# Mutating a nanobody against a Bacteroidota helix-turn-helix regulator

The surface covered by this nanobody had two parts. One was a helical face carrying an exposed phenylalanine, a serine and several charged side chains. Beside it lay a pair of strands, joined by a loop with a phenylalanine and two consecutive prolines. The target was a helix-turn-helix transcriptional regulator from Bacteroidota.

Target sequence: MLTKGGCPKSALSIKDALEVLEGRWKLLILFALSSGKKRFGQLAREVPGITDKTLSKELKNLEANKLITRRVLDTFPPTVEYAITEHGMSLEKVMEELHFWGLAHRSLIIGTPVNAE

Starting nanobody: EVQVVESGGGLVQPGGSLRLSCAASGFTFGTDMMIVGWYRQAPGNQHERVAIILDPDQPEYPDSVKGRFTISRDNAKNTGYLQMNSLKSEDTAVYYCAAFNEAKEDDSYWGQGTQVTVSS

This is the structural model for those sequences.
């Protein structure tokens, strides 16, 4: 893949993507939001192990990179909703490929055949 | 325990100004996932949101007060403010400071209210 990119700047584009997606939480948060709008508490439950402080920090970063939106609804009491953007949804295939690669990698490390579903 | 206490209400003439204060305890203003806002209620009406502030300092106002009211905060004093300028008779109401936990949506925390009366 890297050599098939052909461009001397292929590593630069990969670096740009990694700078946006770095850490273990951003893609997991985007995956949770791919199924619909969520409130903070829902996201905290759907991304196990994340702290509220870390989730808040990651959400601000994702919003700054235009991968999600944050909206205060005109409700009583006020409700804040997070939603994945079209730009965030463009990462769906990346997340899918990472998922399958992760399964294969885990199988290799544990010794389980990769062709399992 | 989360508490908010408002102060600064009173009687003013049309065109006047008031500054309301919202002293918070039990949370750190702006850093604990707390949404803080100002609401008002005139007799016979439902609560109306007057101002809300999201981290980091993203205030929102309804059209009825936009340009006249300004929400702000002083994190060192753990206190929020609502600066109300160019007051009109329709601004007469009890004003409440309220705090909402974004991470736990079970309860809201309301002050007891402070009366603002705009009258000639």
């Amino acid at each position: 893949m890297l050599t098939k990119g052909g461009c001397p700047k292929s590593a630069l584009s990969i670096k740009d993507a990694l700078e946006v997606l770095e850490g273990r939480w951003k893609l997991l948060i985007l995956f949770a939001l791919s199924s619909g709008k969520k409130r903070f508490g829902q996201l905290a439950r759907e991304v196990p192990g994340i702290t509220d402080k870390t989730l808040s920090k990651e959400l601000k970063n994702l919003e700054a990179n235009k991968l999600i939106t944050r909206r205060v609804l005109d409700t009583f009491p006020p409700t804040v909703e997070y939603a994945i953007t079209e730009h965030g949804m463009s990462l769906e295939k990346v997340m899918e490929e990472l998922h399958f690669w992760g399964l294969a990698h885990r199988s290799l490390i544990i010794g389980t055949p990769v062709n399992a579903e | 325990e989360v508490q908010v206490v408002e102060s600064g209400g009173g009687l003013v003439q049309p065109g006047g100004s008031l500054r309301l204060s919202c002293a918070a305890s039990g949370f750190t203003f702006g850093t604990d996932m707390m949404i803080v806002g100002w609401y008002r209620q005139a007799p016979g009406n439902q609560h109306e949101r007057v101002a809300i502030i999201l981290d980091p300092d993203q205030p929102e106002y309804p059209d009825s007060v936009k340009g006249r009211f300004t929400i702000s905060r002083d994190n060192a004093k753990n206190t929020g403010y609502l600066q109300m300028n160019s007051l009109k008779s329709e601004d007469t109401a009890v004003y409440y400071c309220a705090a909402f936990n974004e991470a736990k949506e079970d309860d809201s925390y309301w002050g007891q209210g402070t009366q603002v009366t705009v009258s000639s």

All structures and effects on binding here were predicted, not measured, and may be mistaken. Numbering runs sequentially along each chain, without an antibody scheme, and every mutation was in the binder.

At the start, binder framework residues Y39, H47 and W110 surrounded target F76. In CDR1, M33 lay against target F40 and S56, while I52 and L54 of CDR2 covered target V72. From CDR3, E102 hydrogen-bonded to target Y82, A103 touched target F40, and E105 formed a salt bridge with target R39. Each mutant was made from, and compared with, the best design so far, called the template.

## 1. I35L, D57N, F100A, S108R

The mutant carrying I35L, D57N, F100A and S108R was predicted to bind more tightly than the starting design and became the template. I35 had only grazed target V80, whereas leucine rested on both P78 and V80. Alanine at 100 kept target P78 but gave up P77, which R108 now reached. Binder Y39 gained a hydrogen bond to the backbone of target T75, and position 57 stayed out of contact. Removing the bulky ring may have let the proline loop settle in, although no mutation was tested alone.

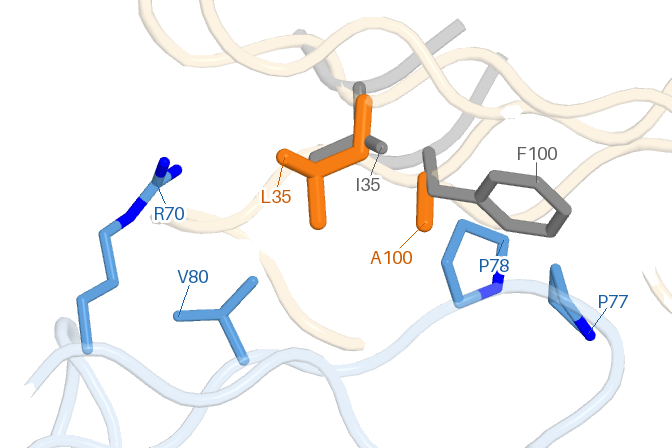
F100A and I35L near target R70, P77, P78 and V80, with old side chains in gray, new ones in orange and target residues in blue. In every panel, a dashed line is a polar contact in that particular model; the text goes by what most predictions agree on, which may be fewer bonds.

## 2. F29L, M33G, E105D, R108S

With F29L, M33G, E105D and R108S, predicted affinity fell. Glycine lost the methionine's contact with target F40. Otherwise little moved: D105 still paired with target R39, S108 still met target P77, and position 29 remained off the interface. Taking cover away from F40 without replacing it was a plausible cost.

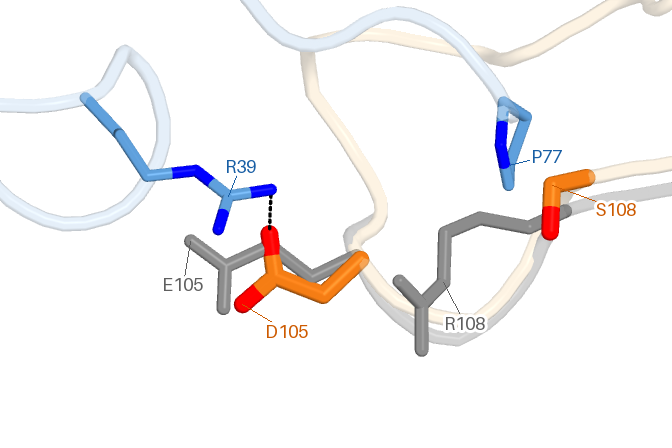
E105D and R108S beside target R39 and P77.

## 3. M33V, E102A, A103G

The combination of M33V, E102A and A103G ranked worse than the template. Alanine could make neither E102's salt bridge to target R70 nor its hydrogen bond to target Y82. V33 lost target F40, G103 only brushed it, and the binder shifted, bringing its R108 close to the like-charged target R39. Trimming these side chains together probably removed anchors that had set the orientation.

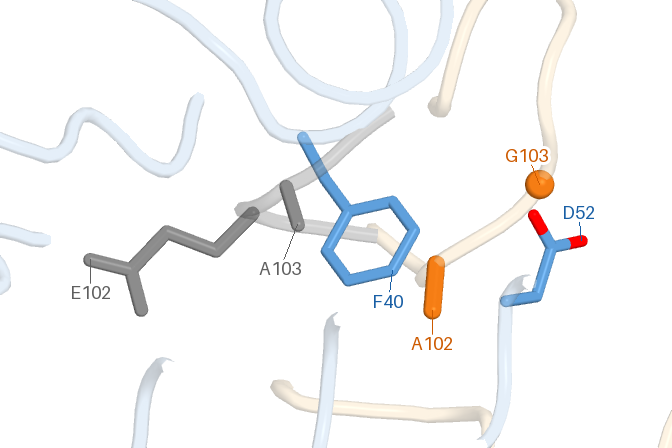
E102A and A103G near target F40 and D52, with the template superimposed on the new pose.

## 4. L54Q, A98Y, A99V, A100F

Together, L54Q, A98Y, A99V and A100F scored below the template. Q54 traded a nonpolar contact with target V72 for a hydrogen bond to R70. Y98 met target P77 and P78 but left F76, F100 made only glancing contact, and V99 had no steady partner. Binder L35 lost target P78 and V80, and binder Y39 lost its backbone hydrogen bond, suggesting that the new rings crowded the loop out of its seat.

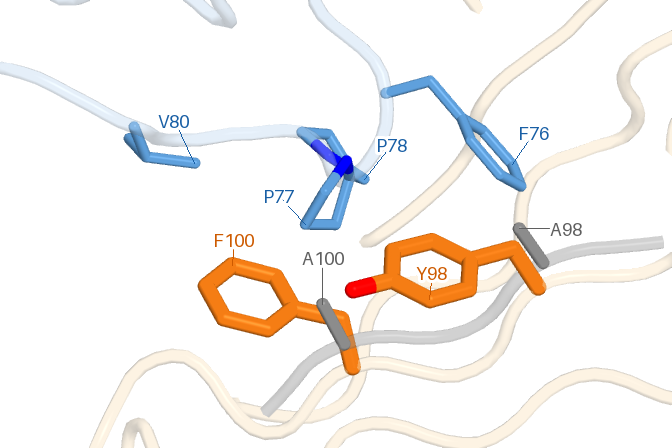
A98Y and A100F with target F76, P77, P78 and V80.

## 5. M33N, A99M, A100Y

The M33N, A99M and A100Y mutant was predicted to bind more weakly. N33 still touched target F40, and M99 skimmed P77 as alanine had. Y100 even extended its reach from target P78 to T79 and V80. The contacts did not explain the decline.

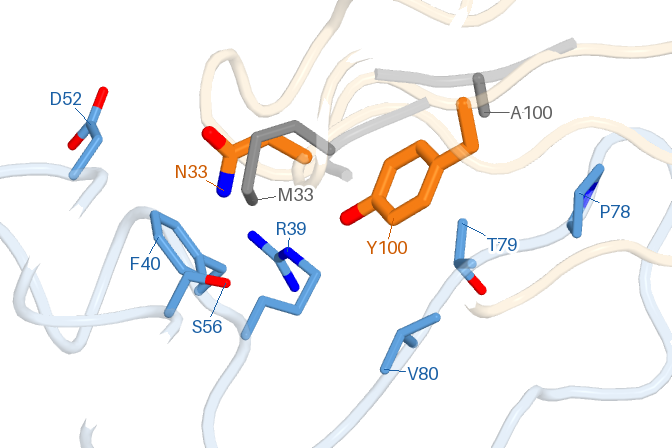
A100Y and M33N with target residues including F40, P78, T79 and V80.

## 6. D32E, M33G, A103Y

With D32E, M33G and A103Y, predicted affinity rose sharply, and this mutant became the template. Where alanine had touched only target F40, Y103 lay against F40 and S56 and hydrogen-bonded to the serine. G33 gave up F40, and E32 lightly brushed target S56 and K60. Further off, binder L35 gained target V72, and binder R49 formed a salt bridge with target D74.

Tyrosine suited a patch with an aromatic ring beside a hydroxyl, and it may have taken over space vacated by the methionine. That would explain why M33G fared differently in mutant 2, though the three mutations were not separated.

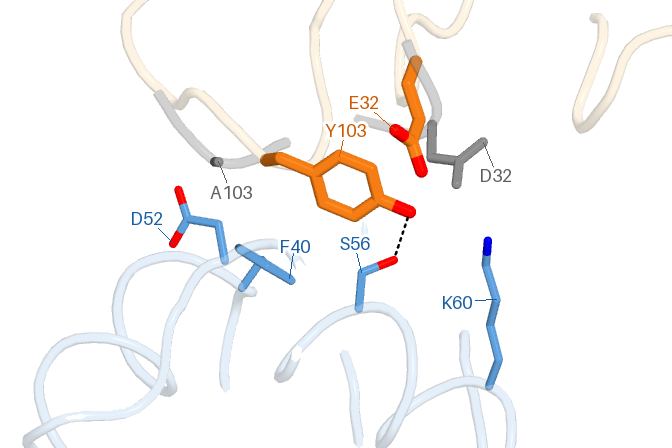
A103Y and D32E facing target F40, D52, S56 and K60.

## 7. L35S, Y103S, R108K

The mutant with L35S, Y103S and R108K ranked far worse than the new template. It could not be placed reliably on the target, so its contacts were unknown. The serines removed both the leucine that had covered target V72, P78 and V80 and the ring against F40, presumably too much nonpolar surface to lose.

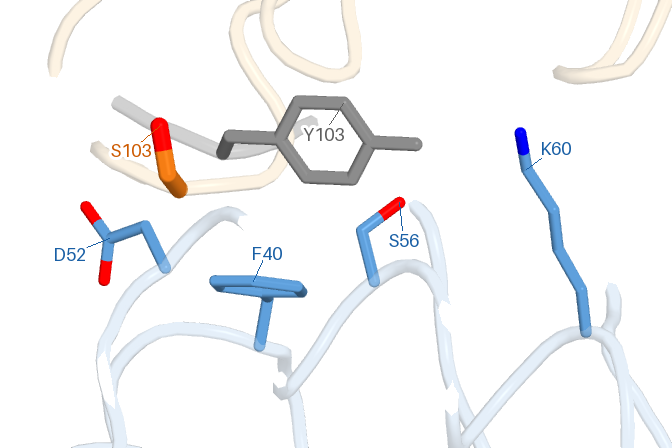
Y103S with target F40, D52, S56 and K60.

## 8. L35T, I52L, E102N, Y103F

Combining L35T, I52L, E102N and Y103F gave a large fall in predicted affinity. T35 kept only target P78, and L52 switched from P78 to V72. N102 preserved the hydrogen bond to target Y82 but had no charge to pair with R70. F103 retained the ring contacts without the hydrogen bond to target S56. These conservative-looking mutations probably added up their losses.

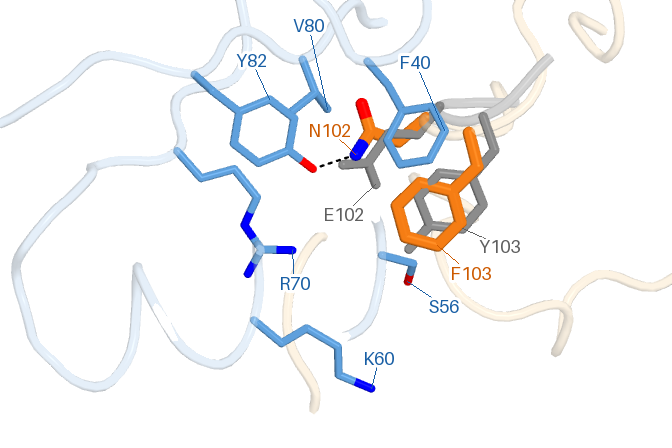
E102N and Y103F with target residues including F40, S56, R70 and Y82.

## 9. Y103F, E105L, R108K

The Y103F, E105L and R108K mutant scored far below the template. Phenylalanine again lost the hydrogen bond to target S56. Leucine at 105 abolished the salt bridge with target R39, and K108, while still on P77, put a positive charge near that arginine. Since the packing largely survived, the polar changes were the likely cause.

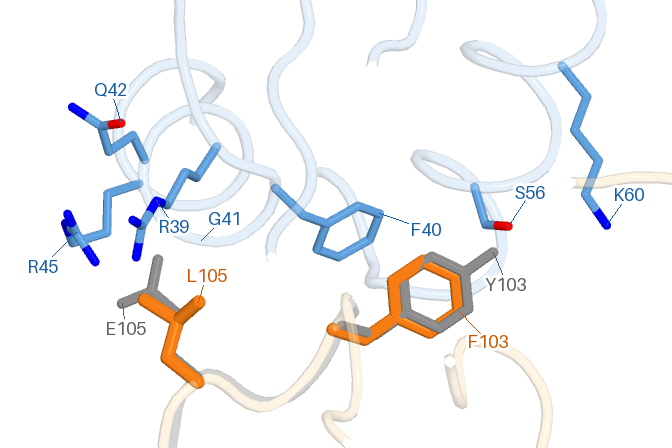
Y103F and E105L near target R39, F40, S56 and their neighbours.

## 10. L35F, L54Y, E102S, R108D

With L35F, L54Y, E102S and R108D, the nanobody was predicted to bind much more weakly. No trustworthy arrangement of the complex emerged. In the template, both leucines had met target V72, and E102 had linked target R70 and Y82. Larger rings may have fitted the strands poorly, while serine could not supply the salt bridge.

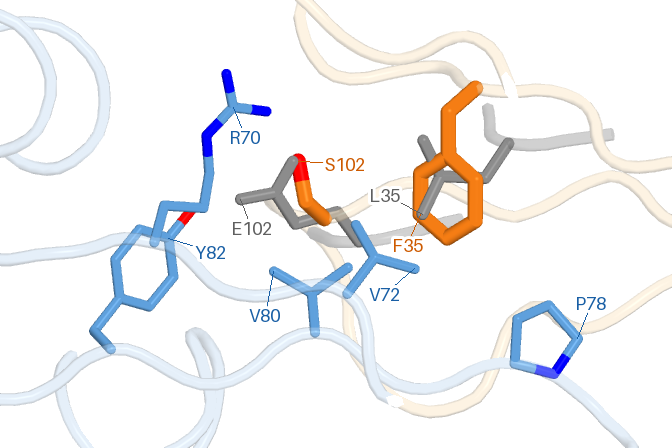
E102S and L35F with target R70, V72, P78, V80 and Y82.

## 11. L35I, L54V, Y103R, K104R

The set L35I, L54V, Y103R and K104R ranked worse. I35 lost target V72, V54 kept it, and position 104 had no steady partner either way. R103 still lay against target F40 and hydrogen-bonded to S56. This partial imitation of tyrosine may be why the decline was milder than in the preceding mutants that replaced Y103.

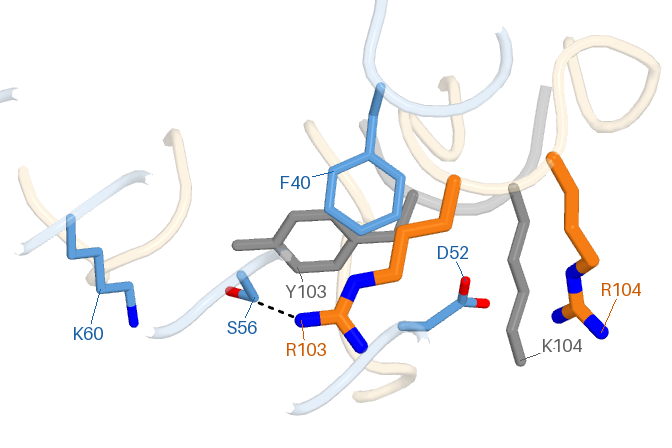
Y103R and K104R near target F40, D52, S56 and K60.

## 12. L35I, P59R, A100F, Y103A

After L35I, P59R, A100F and Y103A, predicted affinity fell steeply. A103 touched target F40 and D52 but lost S56, although binder E32 picked up a hydrogen bond there. I35 held only target V80, F100 lost P77, and R59 found no partner. Binder A98 also left the loop, and the salt bridge from binder R49 to target D74 broke. Both halves of the interface appeared to suffer.

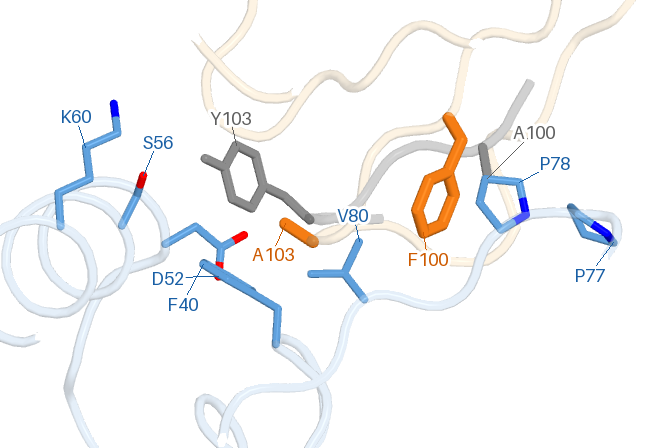
Y103A and A100F with target residues including F40, S56, P77 and P78.

## 13. L35W, I52L, E102T

The mutant bearing L35W, I52L and E102T scored far below the template. Its position on the target was too uncertain to read contacts from. Tryptophan may have been too large for the leucine's place against target V72, P78 and V80, and threonine lacked the charge that had paired with target R70.

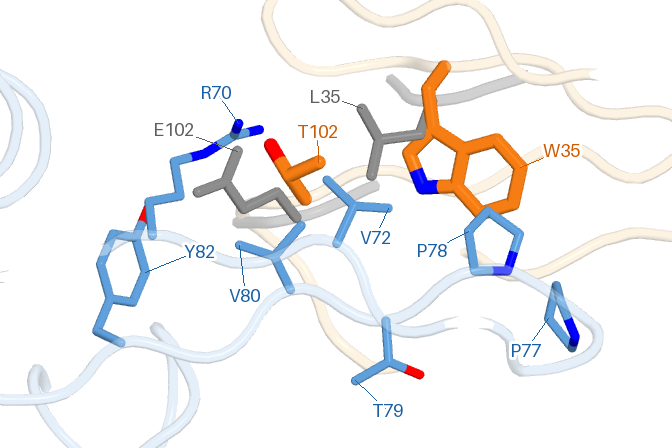
E102T and L35W, overlaid on the template's pose, near target R70, V72, P78, V80 and Y82.

## 14. E32T, L35G, Y103H, R108E

Introducing E32T, L35G, Y103H and R108E lowered predicted affinity greatly, again without a dependable model of the complex. E32 had been peripheral, but L35 had sat on the target's strands, Y103 on its helical face and R108 on its P77. Disturbing all three regions at once could account for the result.

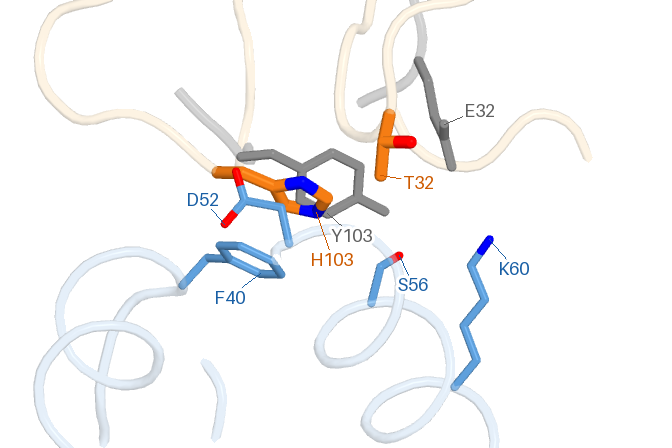
Y103H and E32T with target F40, D52, S56 and K60.

## 15. L35Q, A100Y, R108G

The L35Q, A100Y and R108G mutant ranked far worse, and its binding mode was unresolved. All three original side chains had touched target P77 or P78. Binder E102 and Y103 were retained, which suggested that they could not compensate for a poor match to the proline loop.

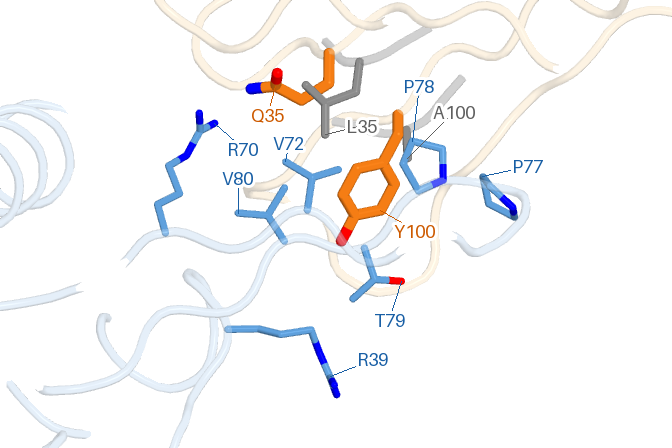
A100Y and L35Q with target residues including V72, P77, P78 and V80.

## 16. L54F, A100G, E105D, R108T

With L54F, A100G, E105D and R108T, binding was predicted to be weaker. F54 kept target V72, D105 kept the salt bridge to R39, and T108 stayed on P77. The visible loss was at 100, where glycine only skimmed the target's prolines. Alanine's methyl group may have filled that space usefully, though the other mutations could also have contributed.

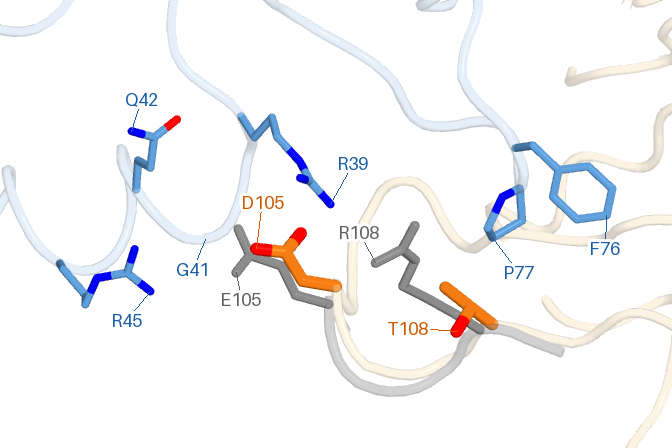
E105D and R108T near target R39, F76, P77 and their neighbours.

## The best design and what the target wanted

Mutant 6 was the best overall and ranked far better than the start, with moderate confidence in its predicted interface. It carried I35L, D57N, F100A and S108R from mutant 1, plus D32E, M33G and A103Y.

Final nanobody: EVQVVESGGGLVQPGGSLRLSCAASGFTFGTEGMLVGWYRQAPGNQHERVAIILDPNQPEYPDSVKGRFTISRDNAKNTGYLQMNSLKSEDTAVYYCAAANEYKEDDRYWGQGTQVTVSS

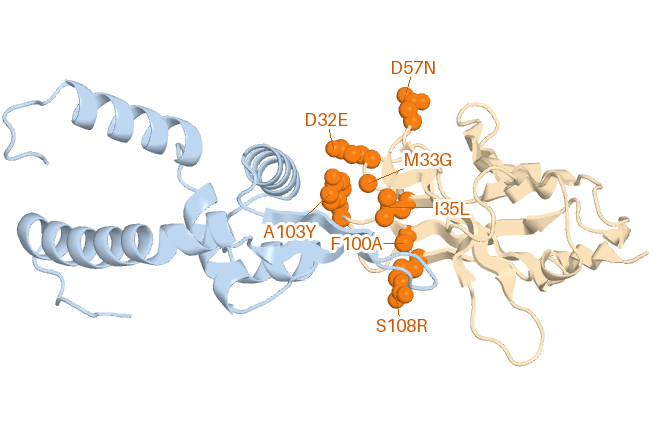
The final complex, with the target in pale blue, the binder in pale orange and side chains that differ from the start as orange spheres.

On the helical face, the predictions favored tyrosine at binder position 103, able both to cover target F40 and to hydrogen-bond to S56. Against target V72, P78 and V80 they favored leucine at 35, flanked by binder I52 and L54. At the loop they favored small alanines at 98 and 100, with R108 along target P77 and the framework aromatics Y39, H47, Y96 and W110 around target F76. Complementary charges completed the site: binder E102 with target R70, binder E105 with target R39, and binder R49 with target D74.

Because mutations always came in groups, each preference was an inference. On that basis, the predictions argued against rings at 98 or 100, against polar, tiny, beta-branched or aromatic side chains at 35, against removing the acids at 102 and 105, and against giving up either the ring or the hydroxyl of Y103.